What a ClpS surface asks of an antibody Fv

The target is ClpS, the ATP-dependent Clp protease adapter protein from Pelagibacterium, which in bacteria helps deliver certain proteins to the Clp protease for degradation. The binder is an antibody Fv made of two chains, VH and VL. Residues are numbered sequentially along each chain as shown.

Target sequence: MSDTSTKQRTQTKLKTARPKLHKVILINDDYTPREFVVKVLESVFRLAEPQAESIMMTAHQKGAAVIAVYTKEIAETKADEAIELSQQFGFPLMVTTEPEE
Starting design: VH: EVQLVESGGGLVQPGGSLRLSCAASEFTFSSYPMSWVRQAPGKGLEWVSVIGLGDIAFYADSVKGRFTISRDSSKNTLYLQMNSLRAEDTAVYYCARSLPGRGLDYWGQGTLVTVSS VL: DIQMTQPPSPLFASVGDRVTITCRASQSVLNVLAWYQQKPGKAPKLLIYKGSTLESGVPSRFSGSGSETEFTLTISSLQPDDFATYYCQQLRGLHPTFGQGTKVEIK

Co-folded model of the target and the binder:
């Protein structure tokens, strides 16, 4: 199995892997008002209004849209901020993260 | 117990300005959306504005562009800056705490704004 | 904006009556609807939220029902303290609009 290959490499595992970027993804829902979505994109992700509207419309039309790309920690923080803001206003906005290939 | 106390109401001429304040106690102000609701004499309730996390705010169409909601979390105080006042803005103004999907669970006593020549 | 309509005011009733107040939305608000009681010179008081859930400290003679576009506040046996104006509010839309109110007056 894979155990024999990893045993020889564990003694000096190199730390040269480049940082993995993560997408932050807006998931469409039928309940969150469009104006609210645009405001979240502008405030949390600091997007200009035309970009925010384009992303919101893409999510509406295709079910999901990429908001931005960050390092893992930043992407997760931004997604959590968007979700918390939505919950404070009582809306079910969904924002997720996944690795970029 | 949660307490909300409005102040800053009064008589003002059309085109004038006022700033309303709402002092909050007994809760962490920044943890809740805060709202302004008004009631013209003898009339029903009208939602005016809400402010929430990140100081994101929304306004009724009748006041958008003229009114600004804000807050100072260090002073536990909500504000409503009202500019370009009109006679139809005459009302008692309430501040209220919002709960997501639940409603306005605590209200202040209201402060009267009269816009008249 | 979602418009909320309450039937004409006033609604006349006597102590002990079963009182029903309706609220109609111009489009579905799911169950995201609150009811308030207001007495003259006082701030409104939250009674019911999410259409049917009783706020803490509210007497059990108050109940709420309905969903989507039609909601009802019921007072099972009207008490003297219940003569007041009642407002519905939807919280589904971006602008959480109120109905115009229904005043319950002594017959």
């Amino acid at each position: 199995m894979s155990d024999t290959s990893t045993k020889q490499r564990t003694q000096t595992k190199l730390k040269t892997a480049r940082p993995k970027l993560h997408k932050v993804i807006l998931i469409n829902d039928d309940y969150t008002p469009r104006e609210f979505v645009v405001k979240v994109l502008e405030s949390v992700f600091r997007l200009a209004e035309p970009q925010a509207e384009s992303i919101m419309m893409t999510a509406h039309q295709k079910g999901a849209a990429v908001i931005a790309v960050y390092t893992k920690e930043i992407a997760e923080t931004k997604a959590d901020e968007a979700i918390e803001l939505s919950q404070q206003f009582g809306f079910p906005l969904m924002v997720t993260t996944e690795p970029e290939e | 117990e949660v307490q909300l106390v409005e102040s800053g109401g009064g008589l003002v001429q059309p085109g004038g300005s006022l700033r309303l304040s709402c002092a909050a106690s007994e809760f962490t102000f920044s943890s809740y959306p805060m709202s302004w609701v008004r009631q013209a004499p003898g009339k029903g309730l009208e939602w005016v504005s809400v402010i929430g996390l990140g100081d994101i705010a929304f306004y009724a169409d009748s006041v958008k562009g003229r009114f600004t909601i804000s807050r100072d979390s260090s002073k536990n105080t909500l504000y409503l800056q009202m500019n370009s006042l009109r006679a139809e803005d005459t009302a008692v103004y309430y501040c209220a705490r919002s709960l997501p999907g639940r409603g306005l669970d605590y209200w202040g006593q209201g402060t009267l704004v009269t816009v008249s020549s | 904006d979602i418009q909320m309509t309450q039937p004409p005011s006033p609604l006349f009733a006597s102590v002990g009556d079963r009182v029903t107040i309706t609220c109609r939305a111009s489009q579905s608000v799911l169950n995201v609807l609150a009811w308030y009681q207001q007495k003259p010179g006082k701030a409104p008081k939250l009674l019911i939220y999410k259409g049917s859930t009783l706020e803490s400290g509210v007497p059990s003679r108050f109940s709420g029902s309905g969903s989507e576009t039609e909601f009802t506040l019921t007072i099972s046996s009207l008490q003297p303290d219940d003569f007041a104006t009642y407002y519905c509010q939807q919280l589904r839309g971006l602008h959480p609009t109120f109905g115009q109110g229904t005043k319950v007056e002594i017959k």

The labels below rest on predicted interface scores, not measured affinities, and the structures are computed too. Whether any of these designs really binds is unknown.

How does the starting design sit? In the model, VH covers most of the surface. In CDR-H2, V50 and F58 pack on target F89, with F58 also reaching target F36 and K39. L53 lies on target E84 and L85, and its backbone hydrogen-bonds to target Q88. I56 packs on target S43 and L85. In CDR-H1, P33 packs on target Q88, and the backbone of S31 hydrogen-bonds to it. P100 of CDR-H3 packs on target Q87 and Q88, while framework K64 forms a salt bridge with target E35. VL takes the neighboring loop: L30 and R92 pack on target Y31, R92 also hydrogen-bonds to the backbone of Y31, and L94 packs on target P33 and E35.

This design is the first parent. Each mutant is compared with the parent of the moment, and replaces it only if it scores higher.

1. What does VL L94K do, putting a charged side chain in CDR-L3 where a nonpolar one was?
Prediction: the mutant is far less likely to bind, by the model, and the parent stays. L94 packs on target P33 and E35; with K94 the model finds no placement it trusts. The likely reason is that a charged lysine is a poor substitute for leucine's nonpolar packing, even with acidic E35 nearby.

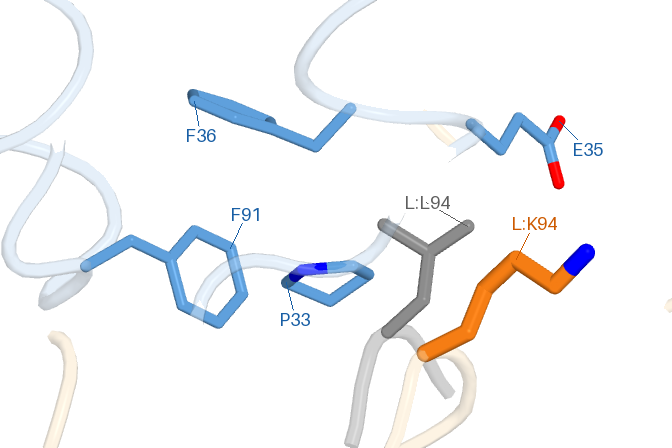
Close-up of L94K in VL, with the old side chain in gray, the new one in orange and target P33, E35, F36 and F91 in blue. These views use one predicted model apiece and draw its polar contacts as dashes; the description keeps to bonds found in a majority of the models.

2. What does VH G52Y do, placing a large aromatic ring in CDR-H2 where there was no side chain?
Prediction: it scores far below the parent, which is kept. G52 only grazes target Q88 and F89, and the model cannot dock the tyrosine mutant with confidence. Perhaps so bulky a side chain does not fit where glycine lies close to the target.

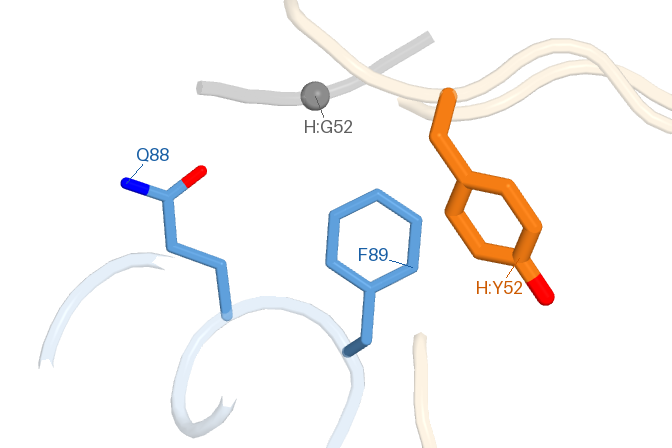
Close-up of G52Y in VH beside target Q88 and F89.

3. What does VH P33Q do in CDR-H1, exchanging proline for a longer, polar side chain?
Prediction: the mutation is expected to hurt badly, so P33 remains. P33 packs on target Q88, and no dependable arrangement emerges for Q33. Size may be the trouble, since glutamine is larger than proline.

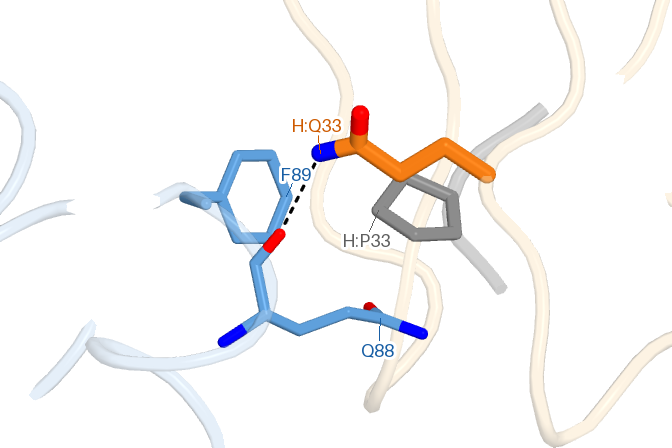
Close-up of P33Q in VH beside target Q88 and F89.

4. What does VH P33E do, bringing a negative charge to the same position?
Prediction: this mutant, too, is far inferior by the score, and the parent is unchanged. The packing of P33 on target Q88 gives way to a pose too uncertain to read. Glutamate is about as large as glutamine, so the same doubt about size applies, with a charge added.

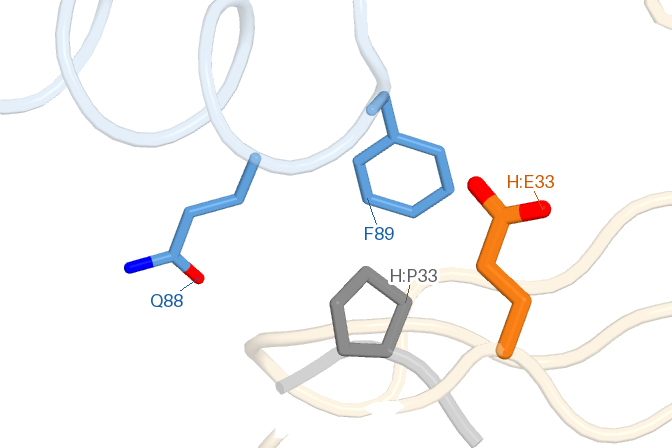
Close-up of P33E in VH beside target Q88 and F89.

5. What does VH F58M do in CDR-H2, trading an aromatic ring for a flexible nonpolar chain?
Prediction: it is predicted to be severely damaging, and F58 stays. F58 packs on target F36, K39 and F89, whereas the model is unsure where the methionine mutant sits. Methionine is nonpolar, so what is missing is probably the aromatic ring.

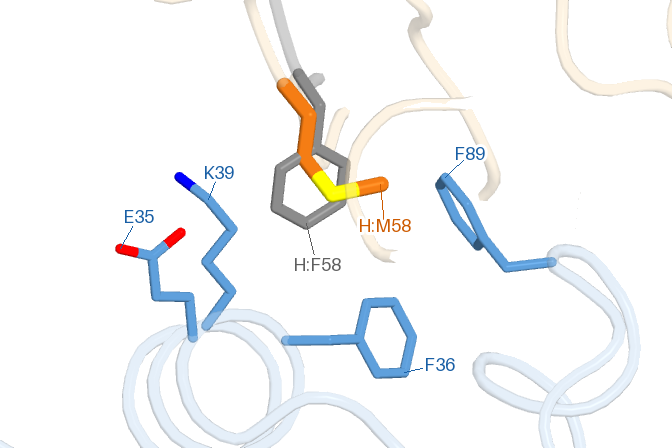
Close-up of F58M in VH beside target E35, F36, K39 and F89.

6. What does VH F58V do, with a smaller nonpolar side chain at that position?
Prediction: the mutant scores far below the parent, which again stands. The three-residue contact of F58 is replaced by a pose with no confidence behind it. Valine lacks the ring and is smaller as well, which fits the idea that this site needs a large aromatic side chain.

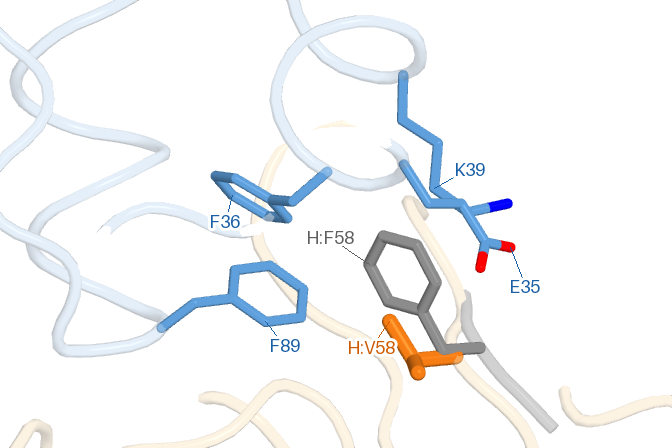
Close-up of F58V in VH beside target E35, F36, K39 and F89.

7. What do VH I51L and VL L30A do together, one a subtle change in CDR-H2, the other a cut in size in CDR-L1?
Prediction: the pair is inferior by the score, and neither mutation is kept. I51 only brushes target F89, while L30 packs on target Y31; the mutant has no reliable pose to compare. Alanine offers less nonpolar surface to Y31, a possible cause, but the two mutations are not separated.

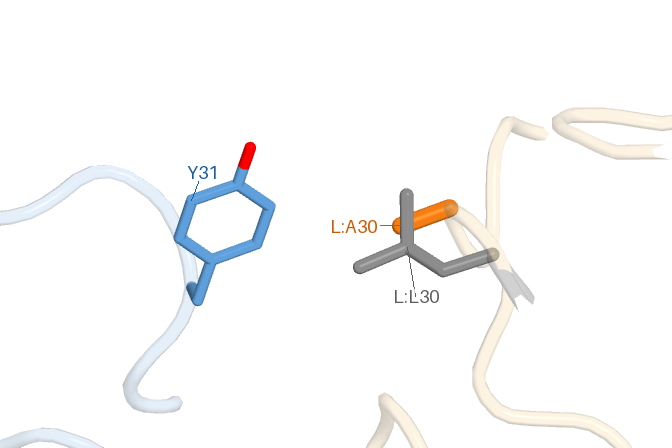
Close-up of L30A in VL beside target Y31.

8. What do VH I56L and G101Q do together, one reshaping a nonpolar side chain in CDR-H2, the other adding a polar one in CDR-H3?
Prediction: the double mutant is superior by the score and becomes the parent. I56 packs on target S43 and L85; L56 packs on F36, K39, L85 and F89. Q101 makes only slight contact with target Y31 and G90, as G101 did with G90. VL L94 gains target F36, while VH P100 loses Q87 and Q88. Broader nonpolar contact may help, but the credit cannot be divided.

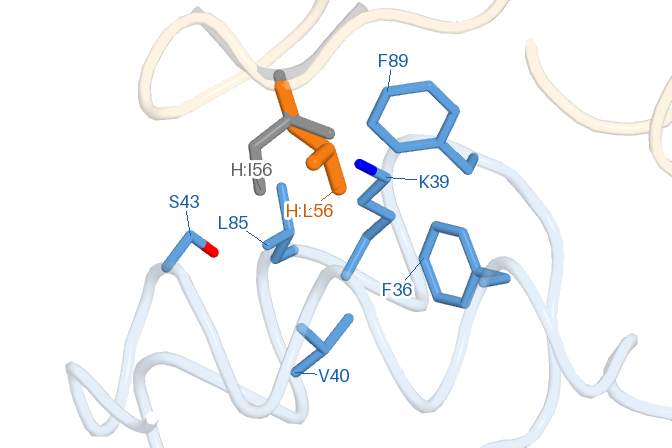
Close-up of I56L in VH beside target F36, K39, V40, S43, L85 and F89.

9. What does VH P33A do, shrinking the CDR-H1 side chain?
Prediction: the mutant scores far above its predecessor and is the new parent. A33 barely meets target Q88, where P33 packed on it, yet Q101 now packs on target G90. Less contact at the mutated residue accompanies a better score, so a small side chain may simply relieve crowding here.

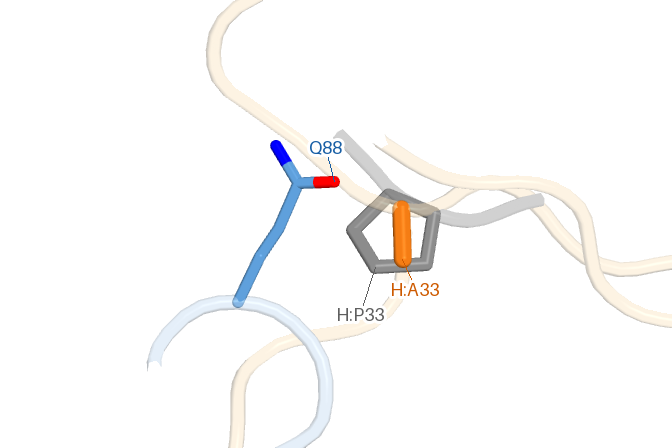
Close-up of P33A in VH beside target Q88.

10. What does VL R92Y do in CDR-L3, replacing a charged side chain with an aromatic one?
Prediction: it is far less likely to bind, by the model, and R92 is retained. Both residues pack on target Y31, but Y92 lacks the hydrogen bond that R92's side chain makes to the Y31 backbone. VH Q101 also loses its hydrogen bond to Y31. Packing alone, it seems, does not make up for the lost polar contacts.

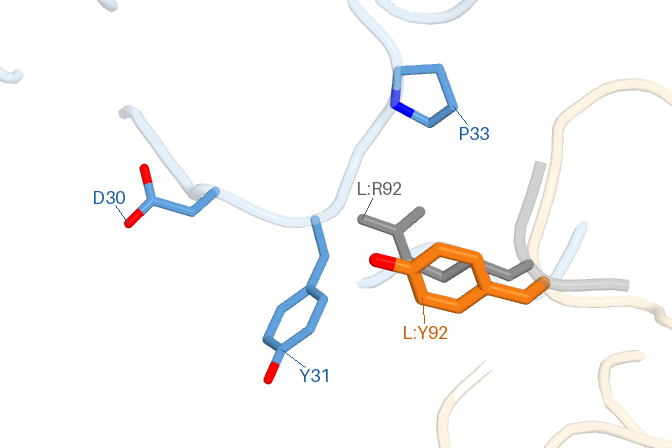
Close-up of R92Y in VL beside target D30, Y31 and P33.

11. What does VH L56I do, restoring the original CDR-H2 residue in the current parent?
Prediction: the mutation is tolerated, scoring level with the parent, and L56 is kept. I56 packs on target K39, S43, L85 and F89, giving up F36 and gaining S43. The two side chains are similar in size and equally nonpolar, which probably explains the near tie.

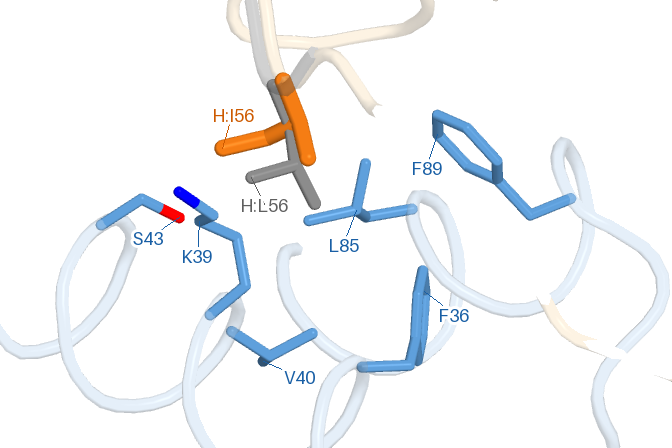
Close-up of L56I in VH beside target F36, K39, V40, S43, L85 and F89.

12. What do VH A33V and Q101G do together, one enlarging CDR-H1, the other removing a CDR-H3 side chain?
Prediction: the pair is expected to hurt greatly, and neither enters the parent. V33 packs on target Q88 and F89, and P100 regains Q87 and Q88. But G101 has no steady contact, whereas Q101 hydrogen-bonds to Y31 and the G90 backbone and packs on G90; S31 also loses its backbone hydrogen bond to Q88. The lost polar contacts may outweigh the added packing, though the two mutations are not tested apart.

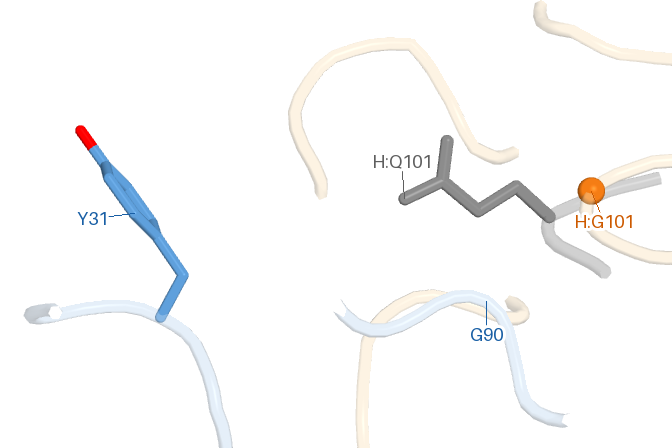
Close-up of Q101G in VH beside target Y31 and G90.

13. What do VH I51D and VL L94I do together, one adding a negative charge in CDR-H2, the other reshaping a nonpolar side chain in CDR-L3?
Prediction: the double mutant is far inferior by the score, and the parent holds. I51 lightly touches target F89, and L94 packs on P33, E35 and F36; neither replacement can be placed with confidence. A charge near aromatic F89 is a plausible fault, but L94I may contribute.

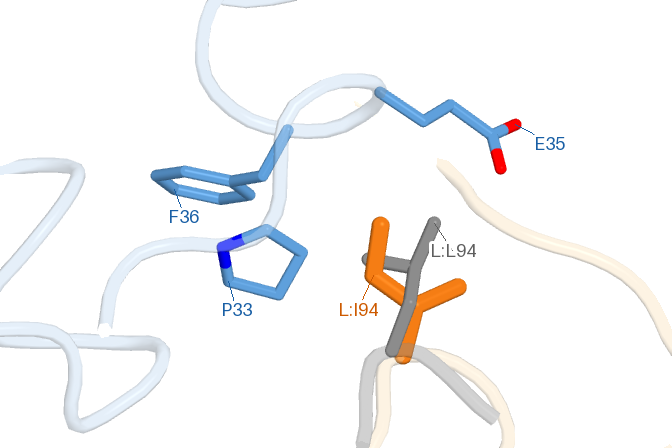
Close-up of L94I in VL beside target P33, E35 and F36.

14. What does VH L53K do, putting a positive charge in CDR-H2?
Prediction: the mutation is advantageous by the score, and K53 joins the parent. L53 packs on target E84 and L85; K53 gives up that packing for a salt bridge with E84. The backbone hydrogen bond to Q88 is present either way. Opposite charges plausibly account for the gain.

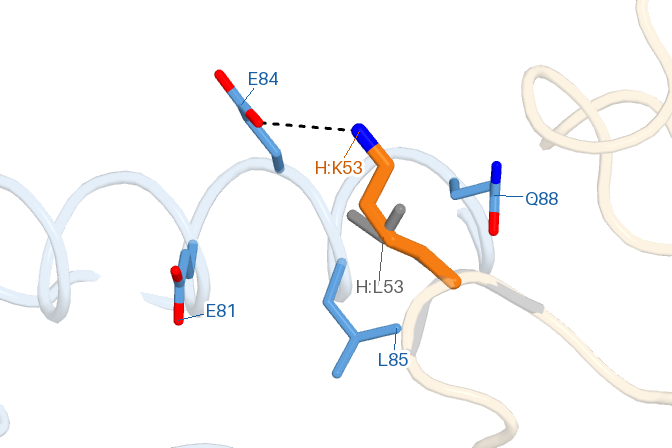
Close-up of L53K in VH beside target E81, E84, L85 and Q88.

15. What do VH K53R and Q101K do together, one keeping a positive charge in CDR-H2, the other adding one in CDR-H3?
Prediction: the pair scores about even with the parent, which is not replaced. R53 keeps the salt bridge with target E84 and the backbone hydrogen bond to Q88, and adds packing on L85 and Q88. K101 still packs on target G90 but loses Q101's hydrogen bonds; A33 now packs on Q88. Gains and losses may cancel, though the contacts cannot prove it.

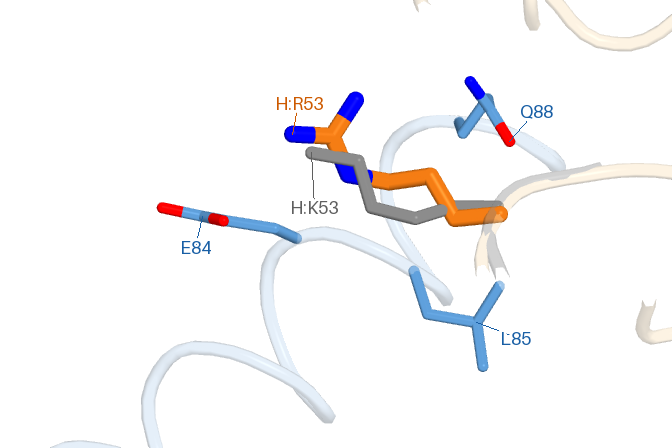
Close-up of K53R in VH beside target E84, L85 and Q88.

16. What does VH K53T do, swapping the charged side chain for a short polar one?
Prediction: the mutant is less likely to bind, by the model, and K53 stays. T53 packs on target Q88 and keeps the backbone hydrogen bond to it, but the salt bridge with E84 is gone. Threonine carries no charge to offer E84, the simplest explanation for the drop.

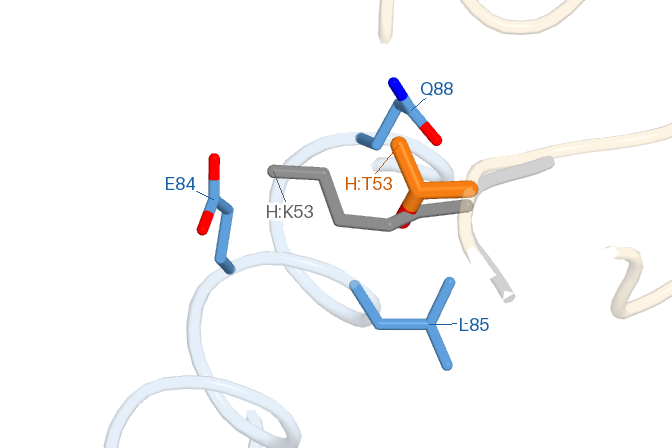
Close-up of K53T in VH beside target E84, L85 and Q88.

17. What do VH G54L and L56V do together, one adding a nonpolar side chain in CDR-H2, the other trimming one?
Prediction: the double mutant scores above the parent and takes its place. L54 packs on target S43 and V44, where G54 barely met S43. V56 keeps L85 and F89 but loses F36 and K39. K53 trades its salt bridge for packing on L85 and Q88, and F58 gains E35. New nonpolar contact from L54 may help, but no mutant isolates it.

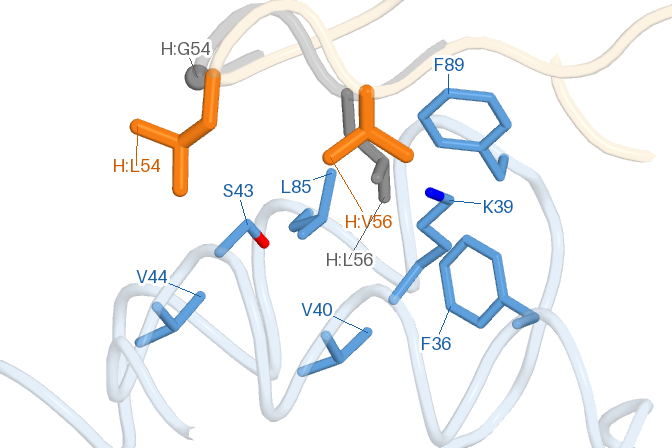
Close-up of L56V and G54L in VH beside target F36, K39, V40, S43, V44, L85 and F89.

18. What do VH S30N and VL L91Y do together, one enlarging a polar side chain in CDR-H1, the other adding an aromatic one in CDR-L3?
Prediction: the pair is expected to hurt, and the parent survives. The S30 backbone hydrogen bond to target Q88 disappears, as do Q101's contacts with Y31 and G90. P100 gains G90 and VL L94 gains F91. Residue 91 of VL has no steady target contact before or after. The lost hydrogen bonds may matter, but the cause cannot be assigned to either mutation.

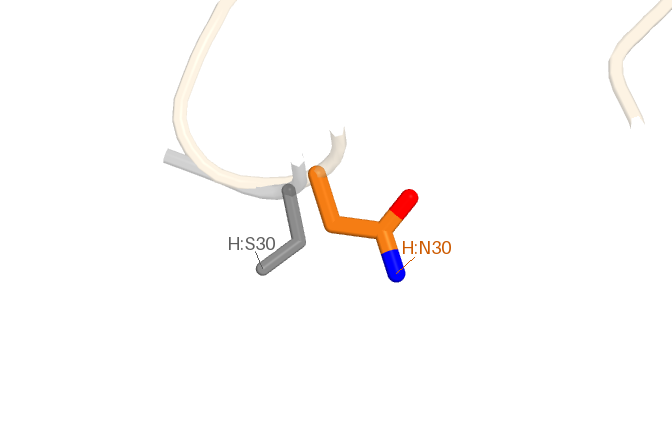
Close-up of S30N in VH, where no target residue is close enough to be drawn.

The best design is therefore the parent carrying G54L and V56. Relative to the start, VH has P33A, L53K, G54L, I56V and G101Q, and VL is unchanged. It scores far above the starting design, and its predicted interface is confident.

Final design: VH: EVQLVESGGGLVQPGGSLRLSCAASEFTFSSYAMSWVRQAPGKGLEWVSVIGKLDVAFYADSVKGRFTISRDSSKNTLYLQMNSLRAEDTAVYYCARSLPQRGLDYWGQGTLVTVSS VL: DIQMTQPPSPLFASVGDRVTITCRASQSVLNVLAWYQQKPGKAPKLLIYKGSTLESGVPSRFSGSGSETEFTLTISSLQPDDFATYYCQQLRGLHPTFGQGTKVEIK

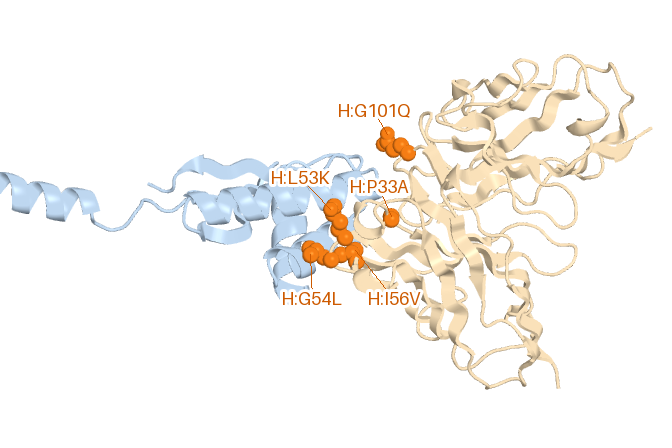
The whole final complex, with the target in pale blue, the binder in pale orange and the side chains that differ from the start as orange spheres.

What does this target want from a binder? The predictions favor a nonpolar CDR-H2 centered on target F89 and L85. F58 of VH should stay aromatic, since methionine and valine both score far lower. Position 56 accepts leucine or isoleucine about equally, and valine works alongside G54L. Leucine at 54 looks useful against target S43 and V44, though it was tried only with that valine. Glycine at 52 should not become tyrosine.

At VH 53, a positive charge suits target E84: lysine outscores leucine and threonine, and arginine holds level when paired with Q101K. The salt bridge is not the whole story, because the final model lists K53 as packing on E84, L85 and Q88 instead.

At VH 33, near target Q88, small is favored. Alanine far outscores proline, while glutamine and glutamate fail; valine also fails, but only together with Q101G. At VH 101, glutamine can reach target Y31 and G90, although its own share of the gains is never isolated.

On VL, R92 should keep its hydrogen bonding to the target loop around Y31, which tyrosine does not replace. L94 is best left as leucine: lysine scores far lower, and the doubt about isoleucine is that it was paired with I51D. L30 also merits caution, since its change to alanine was tested only beside I51L.

The broader lesson is that more contact is not always better. In these predictions, a small side chain in a tight place, a charge facing its opposite and an aromatic ring among nonpolar neighbors all count for more than bulk alone.